# Fitting a nanobody to the helices of a DUF1904 protein

The target is a DUF1904 domain-containing protein from Oceanisphaera. The nanobody's site is a largely helical surface with both polar and nonpolar side chains.

Target sequence: MPHLRFRGLSRVIVKEISKTLVTTLAPVVDSPENHFVLEFIPAEFVYDGLNVAGQPLVEVLWFSRPQALQDQVAELITQALRAHLEPEQNICVIFTPLTGQQYYENGQHYG

Starting nanobody: QVQLQESGGGLVQPGGSLRLSCAASGTISSISVLGWYRQAPGKERELVASITGSGSAYYAESVEGRFTISRDNVKNTLYLQMNSLKPEDTAMYYCRDFLDQSWGQGTQVTVSS

Predicted structure:
Amino acid sequence: MPHLRFRGLSRVIVKEISKTLVTTLAPVVDSPENHFVLEFIPAEFVYDGLNVAGQPLVEVLWFSRPQALQDQVAELITQALRAHLEPEQNICVIFTPLTGQQYYENGQHYG
Amino acid sequence: QVQLQESGGGLVQPGGSLRLSCAASGTISSISVLGWYRQAPGKERELVASITGSGSAYYAESVEGRFTISRDNVKNTLYLQMNSLKPEDTAMYYCRDFLDQSWGQGTQVTVSS
């Protein structure tokens, strides 16, 4: 059940990439498209007491997959974002694995 | 939407090799993932291998070490080199463009003595 959380990006970019990203990712992770949750998270970035420019950051909370599939997912997310960002901007993708016992829907876990 | 056509299937003895090809009727997006699936009689299609535009490959555990997926982004062609073939590899093999959601018509691979 992939949850994708987007920080350091504009709402417009996240909405635009949402049109195709799930279609591309679903076959890679072998998950139905309606299992994907995409969240836009407004965030402020700070350094040394000041607001600074945000860094594009995507968190993927999911039931883990082999490293080779994880690499493919990271590449696809990065490519989807790169099309809307400057070439020199760093894009970070972080994976947080969940077990079925840690994910509840309507009070029931998937374990 | 591109049209996909598989070729290279056939009858082969156990331990043999085949090379499958999948030709596209047009340009495949460099950001699309391409994959090979197979379907044996009475079973569901299963992903055999996939490859990104940069060449990052995934293999199902049952074929890892024996099959090699590759793509030619200039020729818009996907390949599957199948070595050390086993009777359980017998199936109809399909290529798929993940972004475009398109499938080929399939090519039969039969491994028997």

All structures and outcomes here are computed rather than measured, so real binding may differ. Residues are numbered sequentially along each chain, not by an antibody scheme. Each mutant is built on and compared with the incumbent, the best design so far.

## CDR2 and CDR1 along the Glu75 helix

What does T52S do in the nanobody's CDR2 loop?

Result: It is predicted to impair binding severely. Thr52 rests against target Gln72 and Glu75 and hydrogen-bonds to Glu75, whereas the mutant has no reliable pose. Serine keeps the hydroxyl, so the missing methyl may matter for packing or for aiming that bond.

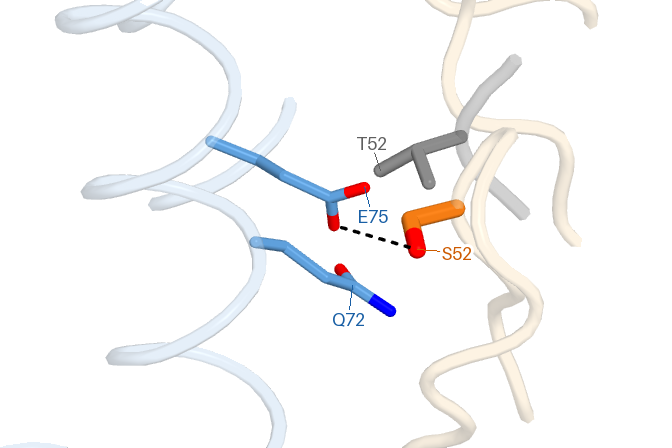
T52S near target Gln72 and Glu75, with the old side chain gray, the new one orange and target residues blue. These views use one predicted model apiece and draw its polar contacts as dashes; the description keeps to bonds found in a majority of the models.

How does I31Y fare in CDR1?

Result: It underperforms badly in silico. Ile31 lies against target Gln79, but with tyrosine the nanobody cannot be placed confidently. The ring may be too bulky here.

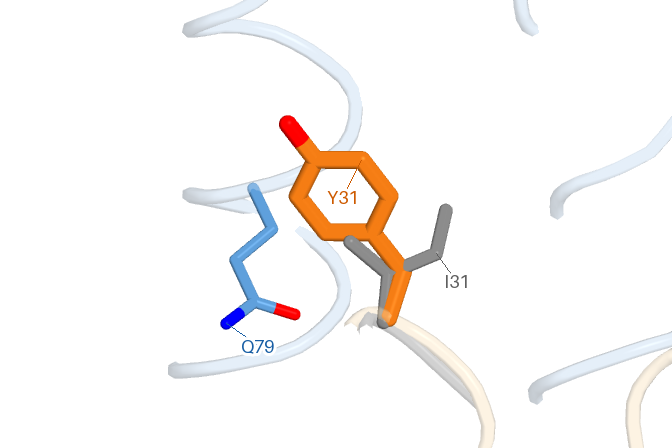
I31Y, overlaid on the earlier pose, beside target Gln79.

What about two asparagines in CDR2, T52N+S54N?

Result: The pair is far less likely to bind, by the model. Thr52 and Ser54 both hydrogen-bond to target Glu75, and no convincing complex remains once they change. Longer amides may fit that carboxylate poorly, though neither mutation is tested alone.

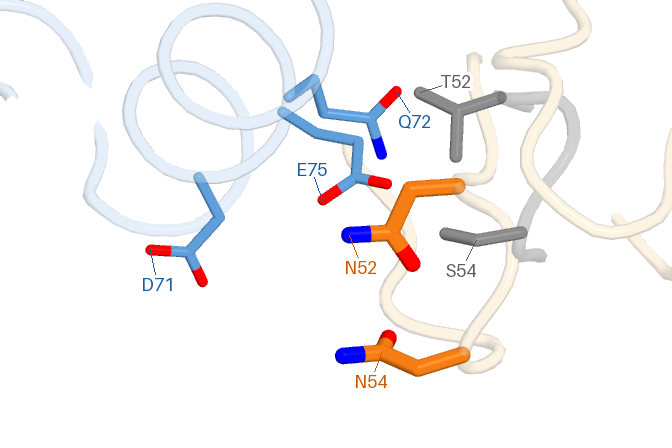
T52N+S54N with target Asp71, Gln72 and Glu75.

## CDR3 and the Pro27–Val28 patch

What happens when F98Y adds a hydroxyl in CDR3?

Result: The mutant outperforms the start in silico and becomes the incumbent. Tyr98 covers target Pro27 and Val28 as phenylalanine did, a flat ring against nonpolar side chains. Elsewhere, nanobody Tyr58 gains contact with target Pro66. The contacts do not reveal what the hydroxyl itself contributes.

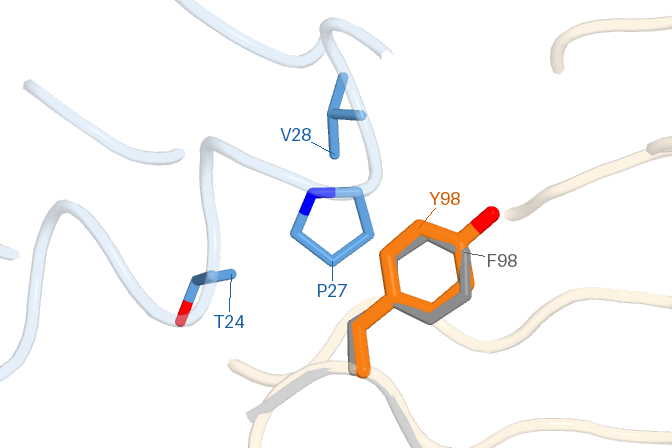
F98Y with target Thr24, Pro27 and Val28.

How does G53S+Y98A, spanning CDR2 and CDR3, compare?

Result: It is predicted to be highly damaging. Gly53 only grazes target Glu75, while Tyr98 covers target Pro27 and Val28, and the mutant lacks a dependable pose. Losing the ring is a plausible cause, but the serine could contribute.

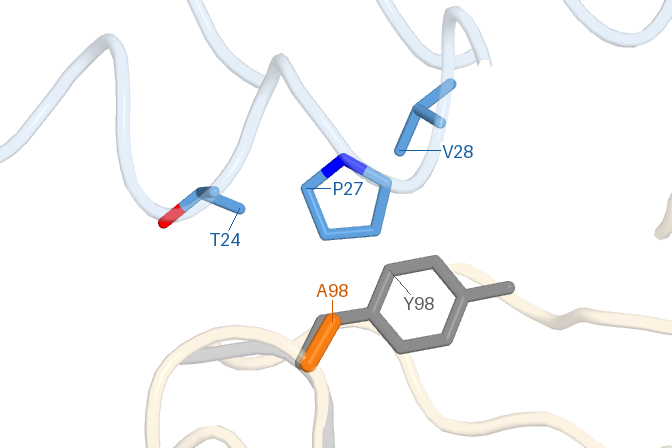
Y98A, overlaid on the earlier pose, with target Thr24, Pro27 and Val28.

What follows from Y98F+L99I in CDR3?

Result: Predicted binding is greatly impaired. Tyr98 reverts to its original ring, and Leu99, which brushes target Thr23 and Thr24, becomes beta-branched. The pose turns uncertain. Because the starting design docks with Phe98 and differs only at position 99, suspicion falls on isoleucine's shape.

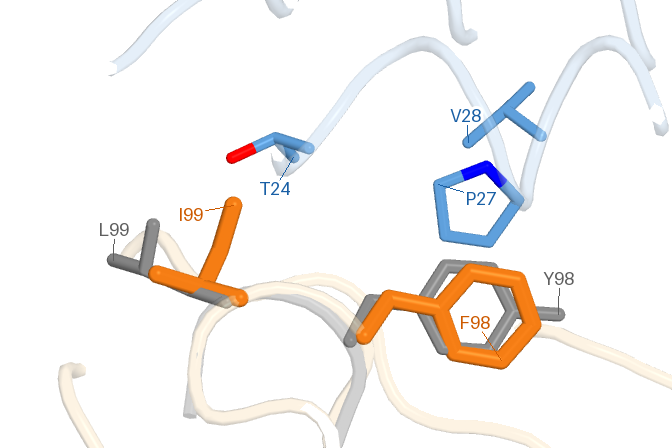
Y98F+L99I, overlaid on the earlier pose, near target Thr24, Pro27 and Val28.

## CDR2 beside Ala68, Leu69 and Gln72

What does S56V+Y58N do to CDR2?

Result: It underperforms the incumbent by a wide margin in silico. Ser56 hydrogen-bonds through its backbone to target Gln72, and Tyr58 lies across target Pro66, Ala68 and Leu69. The mutant has no clear placement, perhaps because valine strains the loop, asparagine covers too little surface, or both.

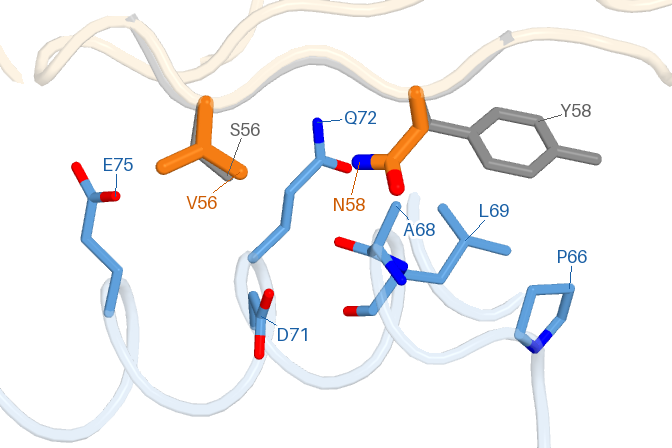
S56V+Y58N, overlaid on the earlier pose, with target Pro66, Ala68, Leu69, Asp71, Gln72 and Glu75.

And S56R on its own?

Result: The model makes binding much less likely. Arginine might seem suited to target Asp71 and Glu75, yet no trustworthy pose replaces the one in which Ser56 bonds to Gln72. Its length may outweigh any charge attraction.

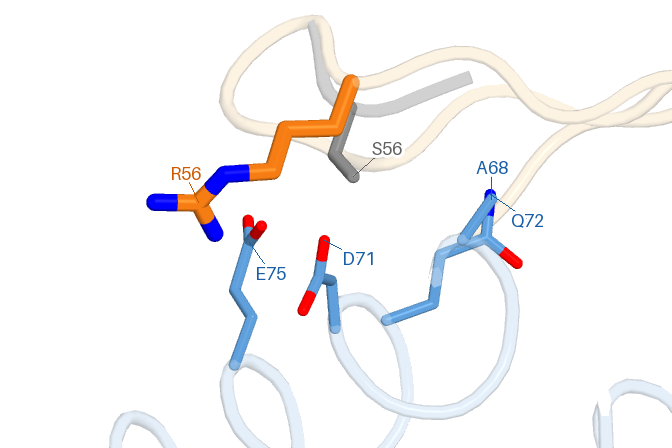
S56R, overlaid on the earlier pose, near target Ala68, Asp71, Gln72 and Glu75.

What is the effect of Y58S?

Result: This mutation is predicted to be very damaging. Serine retains a hydroxyl but probably cannot span target Pro66, Ala68 and Leu69 as tyrosine does, and the docking becomes unreliable.

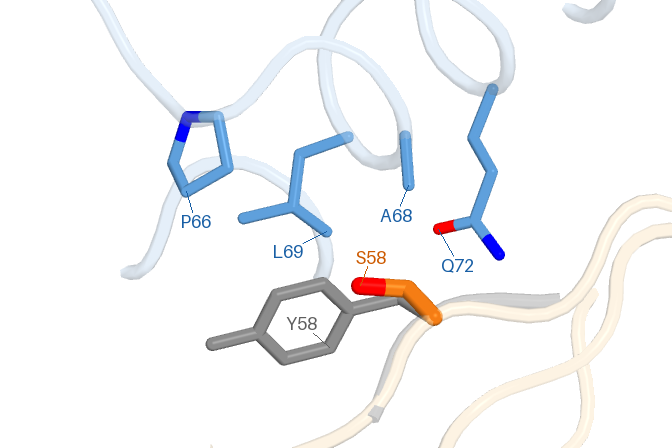
Y58S, overlaid on the earlier pose, with target Pro66, Ala68, Leu69 and Gln72.

How does a different ring, Y58H, perform?

Result: It underperforms sharply in silico. Tyrosine's packing gives way to an uncertain complex. Histidine is smaller and more polar, which suggests that aromaticity alone does not satisfy this nonpolar patch.

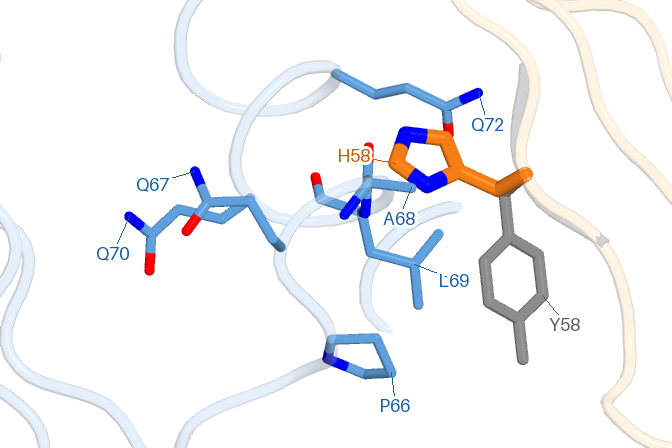
Y58H, overlaid on the earlier pose, with target Pro66 through Gln70, and Gln72.

## Nonpolar side chains across the three loops

What does Y98V do in CDR3?

Result: It is predicted to impair binding heavily. Tyrosine's contacts with target Pro27 and Val28 have no dependable counterpart in the mutant. Valine is hydrophobic, but it probably lacks the ring's reach and breadth.

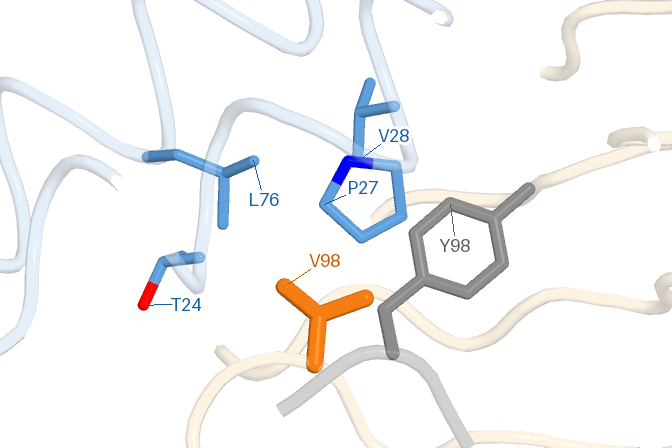
Y98V with target Thr24, Pro27, Val28 and Leu76.

How does CDR2 respond to A57L?

Result: The mutant is far less likely to bind, by the model. Ala57 only skims target Ala68 and Gln72, and leucine leaves the pose unresolved. Such light contacts explain little, although added bulk could disturb neighboring Ser56 and Tyr58 in the nanobody.

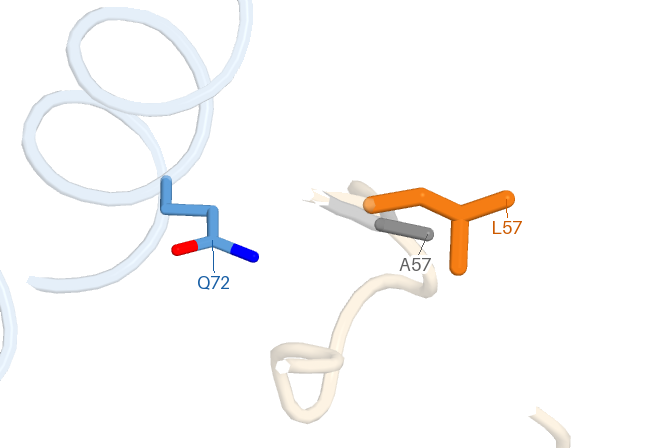
A57L, overlaid on the earlier pose, beside target Gln72.

What about I31L in CDR1?

Result: It is predicted to be advantageous, and it joins F98Y in the incumbent. In the F98Y design, Ile31 makes only glancing contact with target Leu76 and Gln79, whereas Leu31 settles against Gln79. Moving the branch outward may improve the fit without adding bulk.

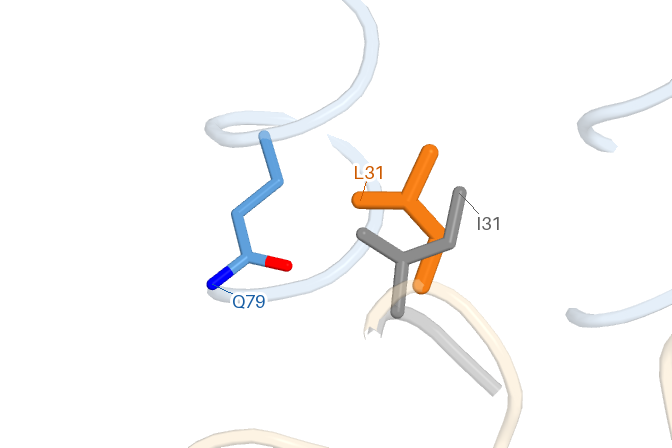
I31L beside target Gln79.

What happens with Y58G in this background?

Result: It underperforms drastically in silico. Glycine offers no side chain to target Pro66, Ala68 and Leu69, and no credible pose emerges. As with the other replacements here, lost coverage is the likely reason.

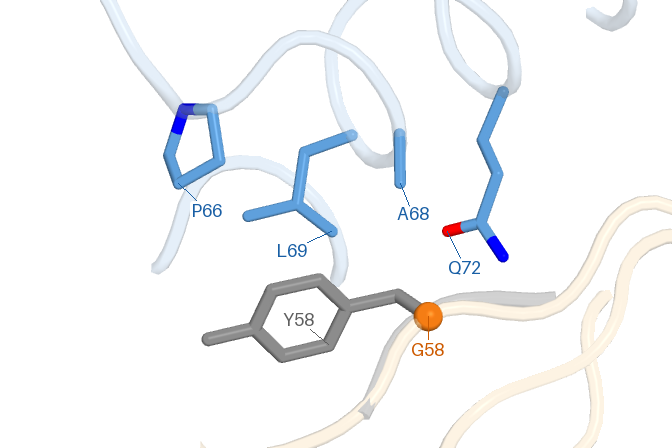
Y58G, overlaid on the earlier pose, with target Pro66, Ala68, Leu69 and Gln72.

## Polar contacts around Glu75 and Gln79

How does G53D+S56N fare in CDR2?

Result: The pair is predicted to improve binding, and both mutations enter the incumbent. Asn56 keeps serine's backbone hydrogen bond to target Gln72 and adds a bond to Glu75, a natural partner for an amide donor. Asp53 grazes target Glu75, as glycine did, and now Gln79 too.

Farther away, target Thr24 gains a hydrogen bond from the nanobody's Leu31 backbone and packing from its Tyr98. The new Asn56 bond is an appealing explanation, but neither mutation can be credited separately.

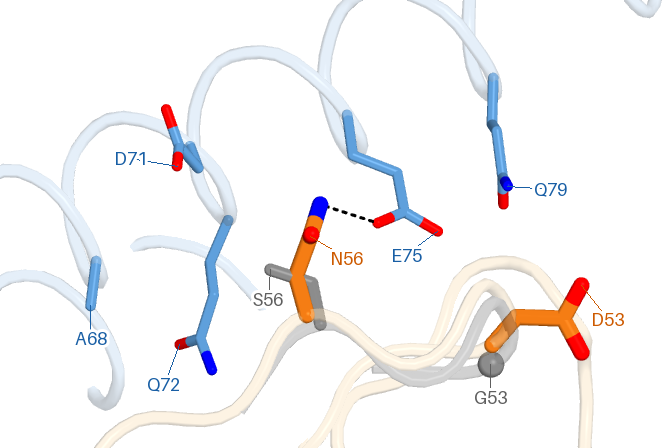
G53D+S56N with target Ala68, Asp71, Gln72, Glu75 and Gln79.

What does S54D do in the same loop?

Result: Binding becomes much less likely, by the model. Ser54 hydrogen-bonds to target Glu75 through both backbone and side chain, while the mutant cannot be docked with confidence. Aspartate removes a donor and probably repels Glu75, which position 54 engages more directly than position 53 does.

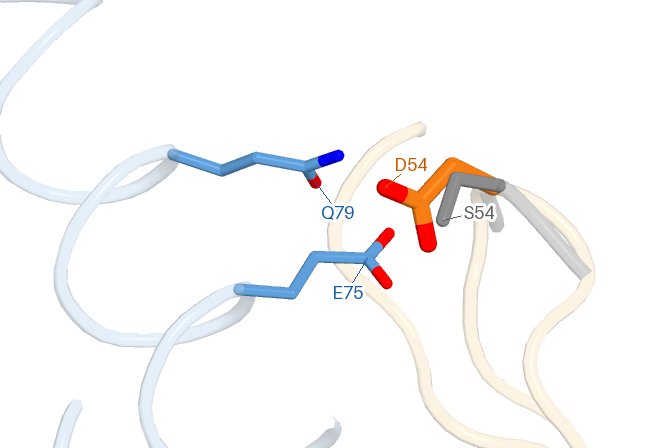
S54D, overlaid on the earlier pose, near target Glu75 and Gln79.

What is the effect of S30N in CDR1?

Result: It is predicted to be tolerated, with essentially no change, so the incumbent stays. Serine and asparagine both just brush target Gln79. Nanobody Leu31 picks up contact with target Ala80, without evident benefit.

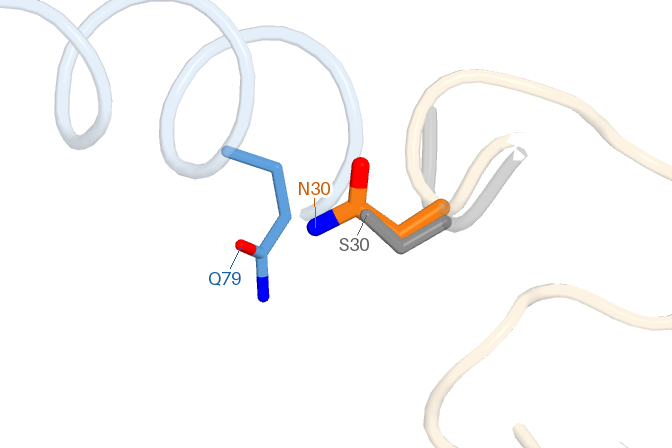
S30N beside target Gln79.

## The whole interface

The best design carries I31L+G53D+S56N+F98Y. It far outperforms the start in silico, and its interface is predicted with confidence.

Final nanobody: QVQLQESGGGLVQPGGSLRLSCAASGTISSLSVLGWYRQAPGKERELVASITDSGNAYYAESVEGRFTISRDNVKNTLYLQMNSLKPEDTAMYYCRDYLDQSWGQGTQVTVSS

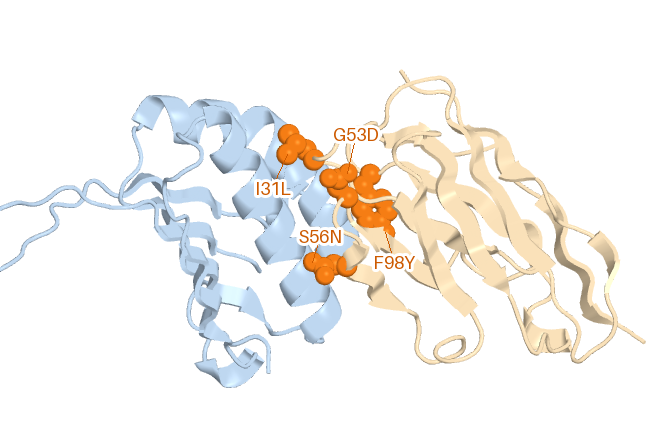
The final complex, with the target pale blue, the nanobody pale orange and side chains that differ from the start as orange spheres.

The predictions favor a polar center flanked by two aromatic contacts. At the center, nanobody Ser50, Thr52, Ser54 and Asn56 offer compact, neutral hydrogen-bonding groups to target Gln72 and Glu75. On one flank, Tyr58 covers target Pro66, Ala68 and Leu69. On the other, Tyr98 covers target Thr24, Pro27 and Val28.

Aliphatic side chains fill out the modelled fit, with Leu31 against target Gln79, Leu99 against Thr23, and Val33 against Thr24, Val28 and Leu76. Nanobody Arg96 and Gln101 add packing, though like Val33 and Ser50 they are never varied.

The predictions disfavor smaller replacements for either tyrosine, bulky additions such as Tyr31, Arg56 or Leu57, trimming Thr52 to serine, and an acidic residue at position 54, directly opposite the target's Glu75.